Scientist: The target is a bacterial Replication initiator A N-terminal domain-containing protein: MTDYMTTTTELPPYFFFPWFLLDMGLTLTAKLAYALLLDRARLSQLNGWTDEAGRVYIIFPIEKIAEMLGKSMTTAKNVLAELEAAGLIERKRQQFSKPNHIYVKLPDGQKFSRP

The starting nanobody, numbered sequentially like the target, is: QVQLVESGGALVQPGGSLRLSCAASGFISEYSVTRWYRQAPGKEREWVAYINSDTGRISYEDSVKGRFTISRDDARNTVYLQMNSLKPEDTAVYYCAKNYLDEDFNFYESWGQGTQVTVSS

Predicted complex (target, then binder):
Amino acid sequence: MTDYMTTTTELPPYFFFPWFLLDMGLTLTAKLAYALLLDRARLSQLNGWTDEAGRVYIIFPIEKIAEMLGKSMTTAKNVLAELEAAGLIERKRQQFSKPNHIYVKLPDGQKFSRP
Amino acid sequence: QVQLVESGGALVQPGGSLRLSCAASGFISEYSVTRWYRQAPGKEREWVAYINSDTGRISYEDSVKGRFTISRDDARNTVYLQMNSLKPEDTAVYYCAKNYLDEDFNFYESWGQGTQVTVSS
Repeated sequence: MTDYMTTTTELPPYFFFPWFLLDMGLTLTAKLAYALLLDRARLSQLNGWTDEAGRVYIIFPIEKIAEMLGKSMTTAKNVLAELEAAGLIERKRQQFSKPNHIYVKLPDGQKFSRP
Repeated sequence: QVQLVESGGALVQPGGSLRLSCAASGFISEYSVTRWYRQAPGKEREWVAYINSDTGRISYEDSVKGRFTISRDDARNTVYLQMNSLKPEDTAVYYCAKNYLDEDFNFYESWGQGTQVTVSS
């Protein structure tokens, strides 16, 4: 069921899709994944999930990332590799059997402007 | 859903010490952070101390550095706040809060009911 947006409509829950992603040569799935990981990092930030250097990190297994995207494990792995190659995330291996810590990175020194 | 119980609050003289405990009922994964907060009458709740059980990172609000020490005992499922050199301005209800991940990696937040600390001459 759907309704028209009116002058009194409150927006449903949303997450940020940064404008700089539109300019990047990433697959659409990778752009979506980055935005979703950034939202997860926002939750980590709010909940105090920081490493010894004060950097915000995410704990989210690749299986859960695939589920979140509605994609296969192979696609999720490829997407994370794509984002890492672009410098938009860093993965830090943990002790045996523990999920990686994922750090979300943003372009340094750039001005963010809307088209 | 984990329940938290604070204990150890008491009336003490300035310069005294107390150890607060934050005991969790039930399993909490290693992916948790614990914070102590305090709230004095008529004031906003303020952050006091932080410990990340995943990384071991610890930090303190500036006014308590060197006087308060946060620690954990995983075997007892308990986080402690050792408060030394207590001052009248430390008088407050102290709360612990835990932010943790469940088996599906969803975030949860639990708060204790608080324990009263009174520093009075």

Nothing here is measured; all structures and effects on binding are a model's predictions.

What do the binder mutations T55L and D104P do?

Colleague: Predicted affinity is far lower. In CDR2, T55 rests against target Y57, while D104 in CDR3 forms a salt bridge with target K64. The variant cannot be placed reliably. Proline removes the charge and constrains the backbone, which may hurt, but either mutation could be responsible. The starting design remains the running best.

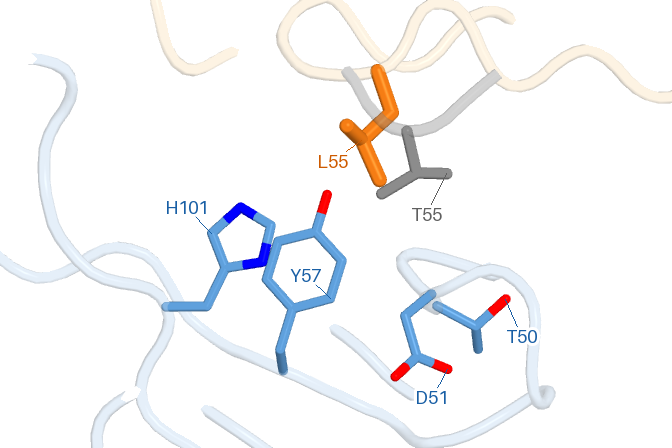
T55L near target T50, D51, Y57 and H101, with the old side chain gray, the new one orange and target residues blue. The close-ups each come from a single predicted structure, whose polar contacts are dashed; a bond that most other predictions lack is treated as absent in the text.

Scientist: What about E30Y with T55R?

Colleague: That comes out far behind in the prediction, with no dependable binding arrangement. Tyrosine cannot reproduce the salt bridge from CDR1's E30 to target K98, and a long, charged arginine may fit poorly where threonine meets target Y57.

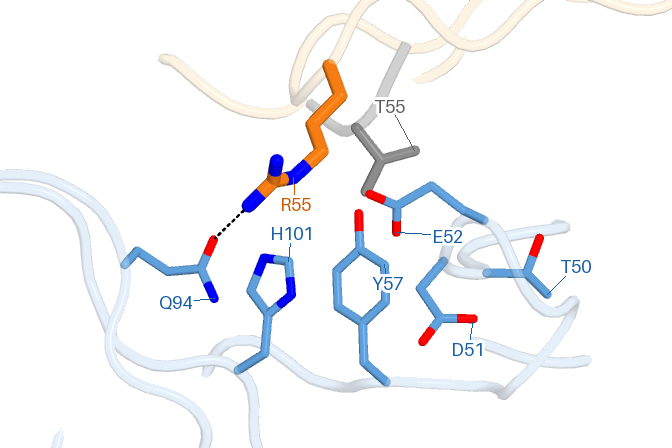
T55R beside target D51, E52, Y57 and Q94.

Scientist: And D54I with N99F?

Colleague: Predicted affinity is much lower. Binder D54 hydrogen-bonds to target Y57 and H101, and binder N99 to target N47. The new contacts are uncertain, but neither hydrophobic side chain can make those bonds, which plausibly contributes.

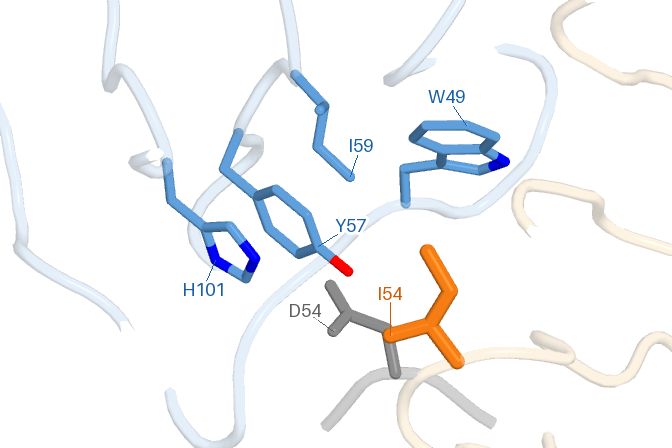
D54I among target W49, Y57, I59 and H101.

Scientist: How do N52V and L101V fare?

Colleague: They fall far behind in the prediction. Binder N52 hydrogen-bonds to the target's T50 backbone and Y57, while binder L101 lies against target W49 and I59. No clear placement emerges, so I can only infer that valine lacks the polarity for one site or the reach for the other.

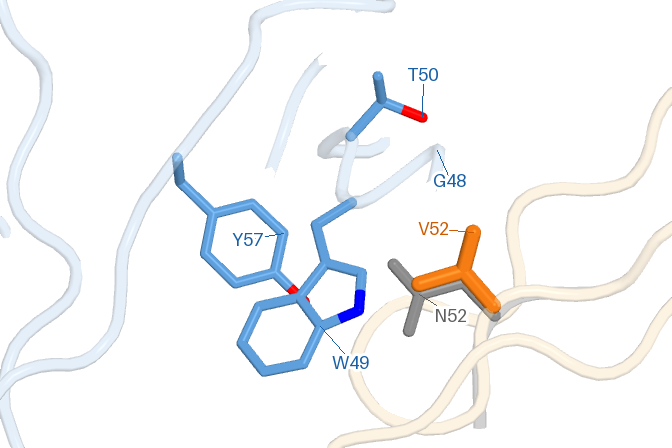
N52V with target G48, W49, T50 and Y57.

Scientist: What happens with R57Y and N99L?

Colleague: Predicted affinity is about level, so neither is kept. Binder R57 hydrogen-bonds to target T50 and the D51 backbone and touches E52; tyrosine simply leans on D51 and E52. At binder position 99, leucine gives up the bond to target N47 but touches both N47 and W49. The added packing may offset the lost hydrogen bonds.

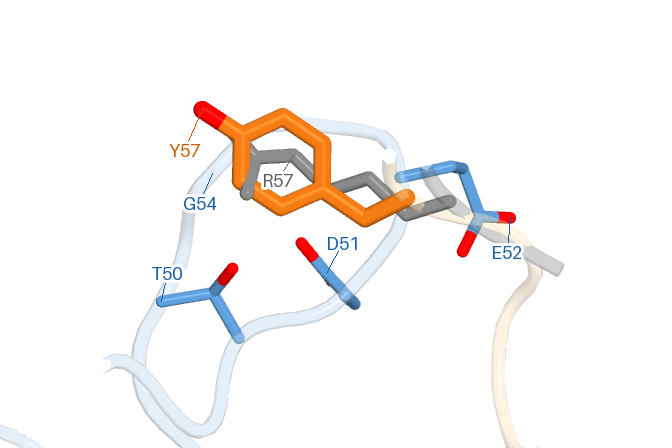
R57Y alongside target T50, D51, E52 and G54.

Scientist: Suppose the round combines Y50R and N99R?

Colleague: Predicted affinity is lower, and the binding geometry is unresolved. Binder Y50 sits against target G48, hydrogen-bonding to its backbone and to T50, while binder N99 bonds to neighboring target N47. Long, positive side chains may be hard to accommodate along this uncharged stretch.

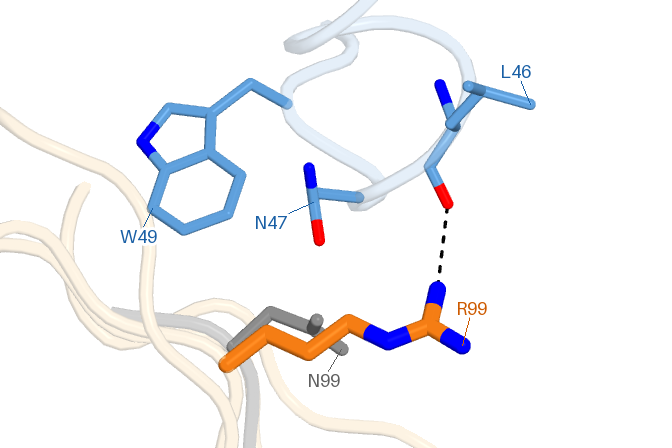
N99R near target L46, N47 and W49.

Scientist: And Y50R paired with D104P?

Colleague: This pair comes out far behind in the prediction, without a trustworthy placement. It removes both the ring against target G48 and the charge facing target K64. Each mutation has now fared poorly with different partners, though neither appears alone.

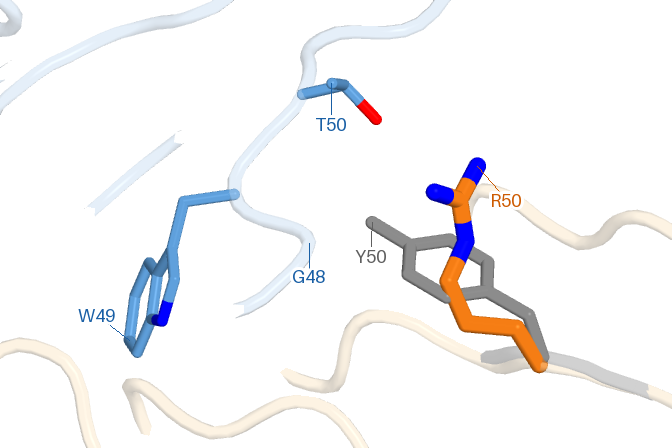
Y50R laid onto the earlier design's pose, with target G48, W49 and T50.

Scientist: What do V33I and F105Y give?

Colleague: Much higher predicted affinity, and this becomes the running best. In CDR1, isoleucine keeps valine's contact with target W49. In CDR3, tyrosine keeps phenylalanine's seat on target I59, F60, P61 and P99, along with its backbone hydrogen bond to target R40. Binder N99 also gains a hydrogen bond to target W49. Both mutations add a little size while preserving shape, perhaps tightening the fit, but such similar contacts don't fully explain the gain or show which matters more.

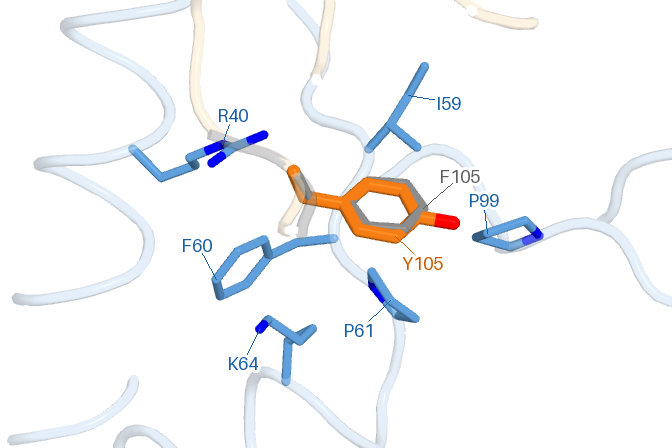
F105Y among target R40, I59, F60, P61, K64 and P99.

Scientist: Building on that, what about L101I and N106I?

Colleague: They come out behind the running best in the prediction. Isoleucine at 101 still touches target W49 but loses I59, perhaps because it branches closer to the backbone. Binder position 106 has no lasting target contact either way. Binder Y105 picks up target K64, but binder N99 loses its bond to W49 and binder F107 its contact with target N47.

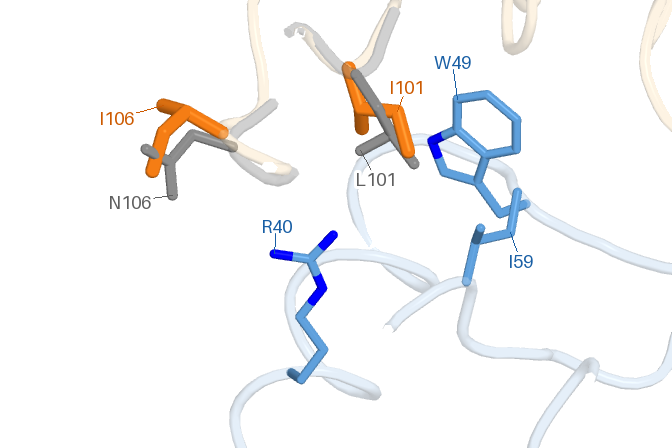
L101I and N106I with target R40, W49 and I59.

Scientist: How about N99S with F107E?

Colleague: Predicted affinity is lower. The binder's F107 ring spreads across target R40, L43, S44, N47 and W49. Glutamate hydrogen-bonds to N47 and W49 but leaves the rest of that helical surface. Serine still touches N47, without asparagine's bonds to it and W49. The bonds effectively change hands while packing shrinks, which may explain the loss.

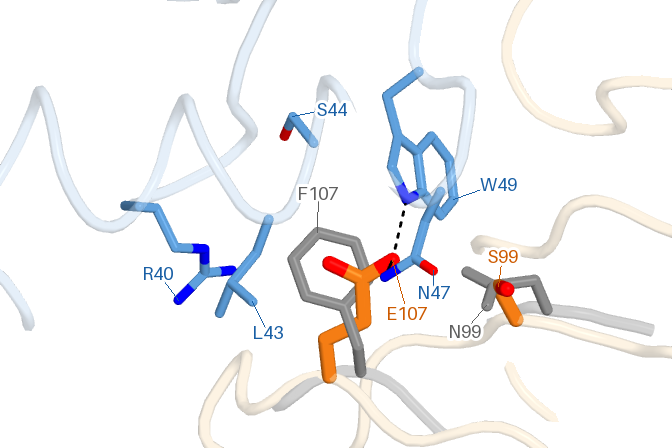
F107E and N99S beside target R40, L43, S44, N47 and W49.

Scientist: Where do T55G and Y105L land?

Colleague: Far behind in the prediction, with no settled arrangement on the target. Glycine removes the side chain that meets target D51 and Y57 and may loosen CDR2. Leucine, though hydrophobic, lacks the broad ring that covers the target patch around F60 and P61.

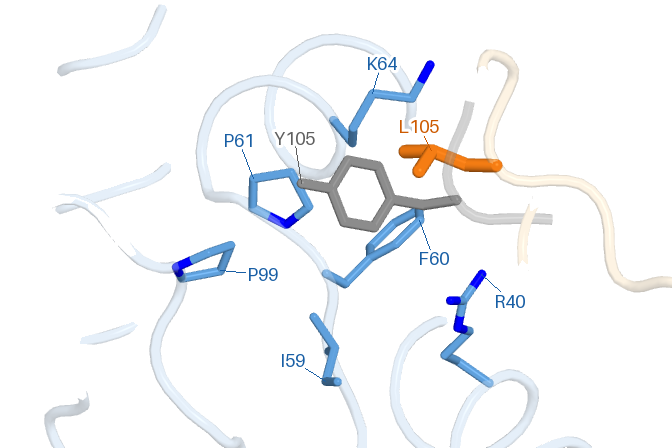
Y105L laid onto the earlier design's pose, near target I59, F60, P61 and P99.

Scientist: What comes of N52V with D54L?

Colleague: Predicted affinity is far lower. The complex is too uncertain to read, but these side chains cannot supply CDR2's hydrogen bonds to target T50, Y57 and H101. Together with the earlier rounds, this suggests that similar size is no substitute for polar groups here.

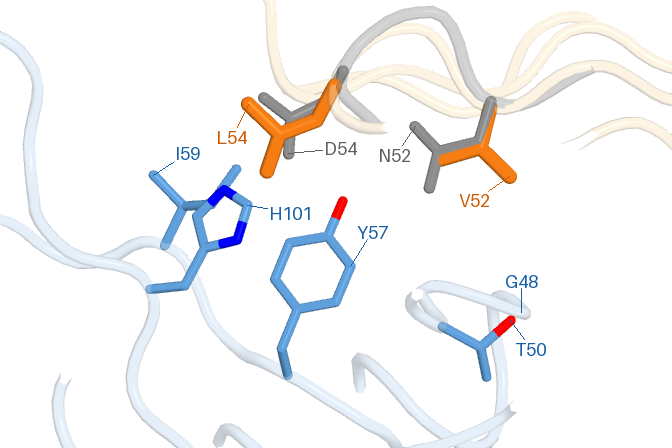
D54L and N52V laid onto the earlier design's pose, with target T50, Y57, I59 and H101.

Scientist: And I33N with F107N?

Colleague: The variant comes out behind in the prediction. Binder N33 trades isoleucine's contact with target W49 for hydrogen bonds to the target backbone at N47 and G48. Binder N107 bonds to W49 and touches N47, but leaves target R40, L43 and S44. Binder R35 and N99 also lose their hydrogen bonds in this region, so the new bonds seem to displace existing ones while sacrificing hydrophobic contact.

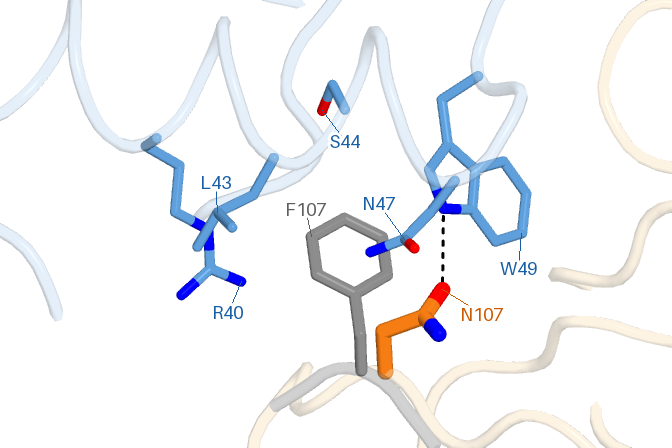
F107N near target R40, L43, S44, N47 and W49.

Scientist: What if R57Y comes with L101D?

Colleague: Then predicted affinity is much lower, and no placement is convincing. Since R57Y appears in the level round, suspicion falls on L101D. Putting a carboxylate against hydrophobic target W49 and I59 would mean shedding water with little compensation.

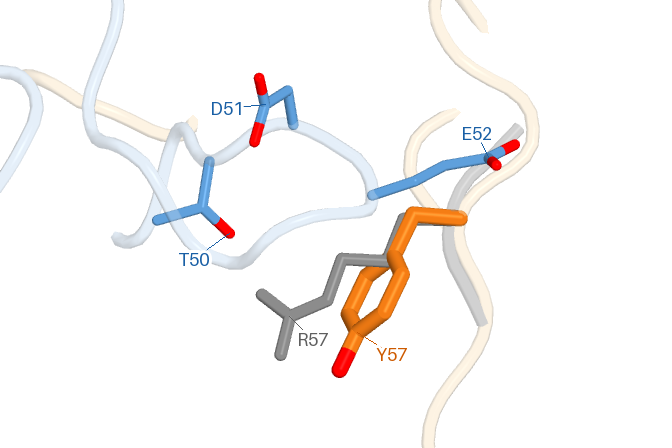
R57Y laid onto the earlier design's pose, beside target T50, D51 and E52.

Scientist: How do I33Y and F107W compare?

Colleague: They end up far behind the running best in the prediction. Both original side chains touch target W49, so enlarging them together may crowd it. That remains an inference, because the variant's contacts cannot be assigned reliably.

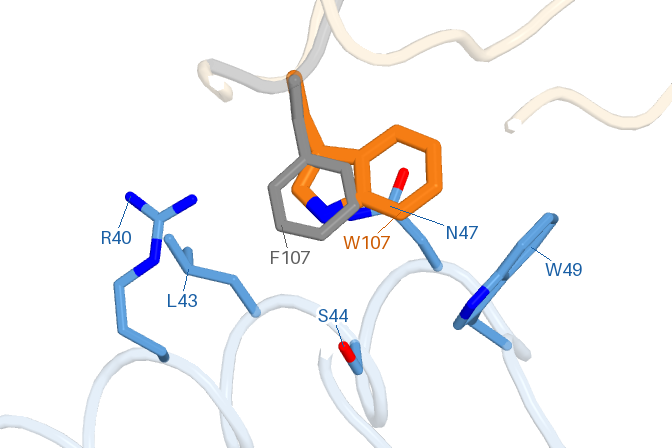
F107W among target R40, L43, S44, N47 and W49.

Scientist: What about T55I and Y108R?

Colleague: They come out ahead in the prediction, and both join the running best. Isoleucine touches target D51 and Y57 as threonine does, and its greater nonpolar surface may suit the Y57 ring. Binder position 108 has no persistent target contact before or after, though an indirect effect is possible. Elsewhere, binder R57 replaces N52 in bonding to the target's T50 backbone. Target W49 gains contact with binder N52 but loses contact with binder Y31 and the bond from N99. These mixed shifts don't settle the cause.

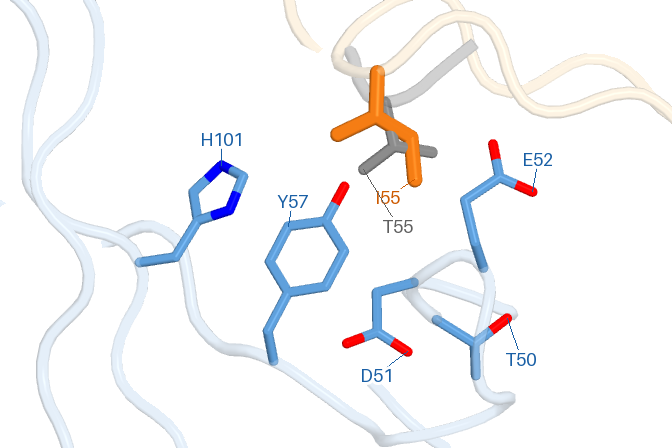
T55I with target T50, D51, E52, Y57 and H101.

Scientist: And I55T together with R57Y?

Colleague: Predicted affinity is lower. Threonine keeps target Y57 but loses D51. The new tyrosine touches target E52 without arginine's hydrogen bonds to target T50 and D51. Target W49, meanwhile, swaps contact with binder N52 for F107. Both mutated positions let go of D51, which may be why this pairing fares worse than R57Y does with N99L.

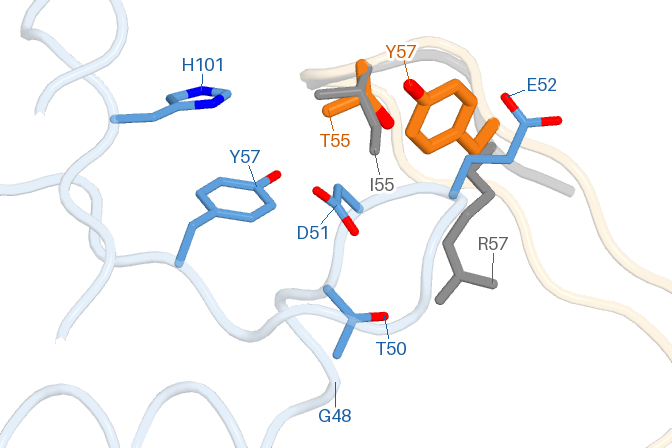
R57Y and I55T near target T50, D51, E52 and Y57.

Scientist: What follows from D54H and F107T?

Colleague: The design comes out far behind in the prediction. Histidine lies against target I59 and H101 but lacks aspartate's hydrogen bonds to Y57 and H101. Threonine only grazes target N47, vacating the helix that phenylalanine covers. Binder I55 also loses target Y57, so both CDR2 and CDR3 appear less well seated.

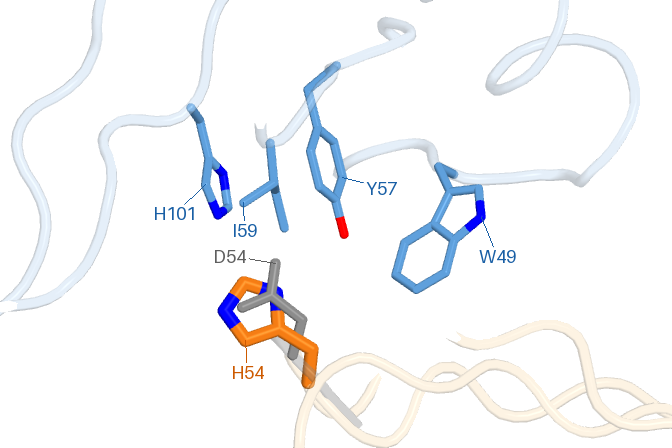
D54H beside target W49, Y57, I59 and H101.

Scientist: How does I33T do with R35H?

Colleague: Predicted affinity is lower, so neither is retained. Isoleucine rests on target G48 and W49, whereas threonine hydrogen-bonds to W49 and the N47 backbone. Histidine bonds to target N47 in place of arginine's bond to its backbone. Despite some new packing by binder Y31 and Y50, CDR2 loses hydrogen bonds to target G48, Y57 and H101. The local gains may come at the cost of shifting the wider interface.

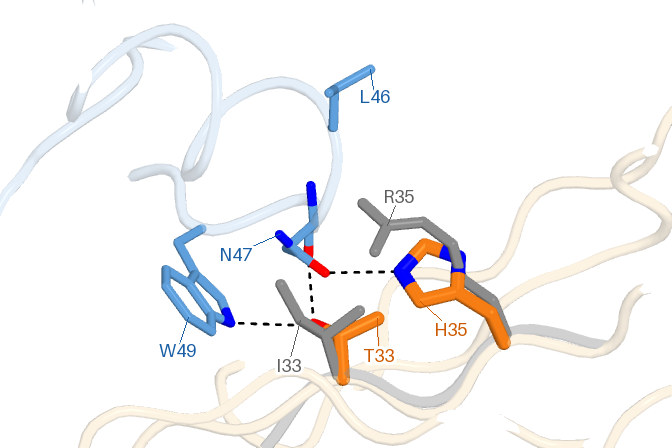
I33T and R35H, with the old binder laid onto the new pose, near target L46, N47 and W49.

Scientist: Which design is best overall?

Colleague: The one carrying V33I, T55I, F105Y and Y108R, with a confidently modelled interface and much higher predicted affinity than the start: QVQLVESGGALVQPGGSLRLSCAASGFISEYSITRWYRQAPGKEREWVAYINSDIGRISYEDSVKGRFTISRDDARNTVYLQMNSLKPEDTAVYYCAKNYLDEDYNFRESWGQGTQVTVSS

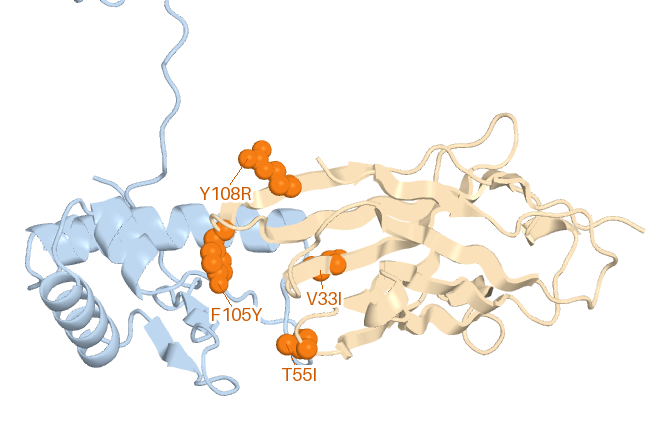
The whole final complex, with the target pale blue, the binder pale orange and side chains that differ from the start as orange spheres.

Scientist: So what does this target want from a binder?

Colleague: The predictions favor aromatic rings in CDR3: tyrosine at 105 over target I59, F60, P61 and P99, and phenylalanine at 107 along the target helix from R40 to N47. They also favor aliphatic side chains, with binder I33 on target W49, binder I55 on target D51 and Y57, and binder L101 on target I59.

Around those, they favor keeping the hydrogen bonds from binder R35, Y50, N52, D54 and R57, and the acids at binder 30 and 104 facing target K98 and K64. Binder N99 bonds to target N47, though leucine is tolerated there in one pairing.

They argue against hydrophobic replacements at 52 and 54, polar replacements at 33, 101 and 107, arginine at 50, proline at 104, and bulkier aromatics at 33 and 107 together. Because the mutations all come in pairs, each single-position preference is an inference.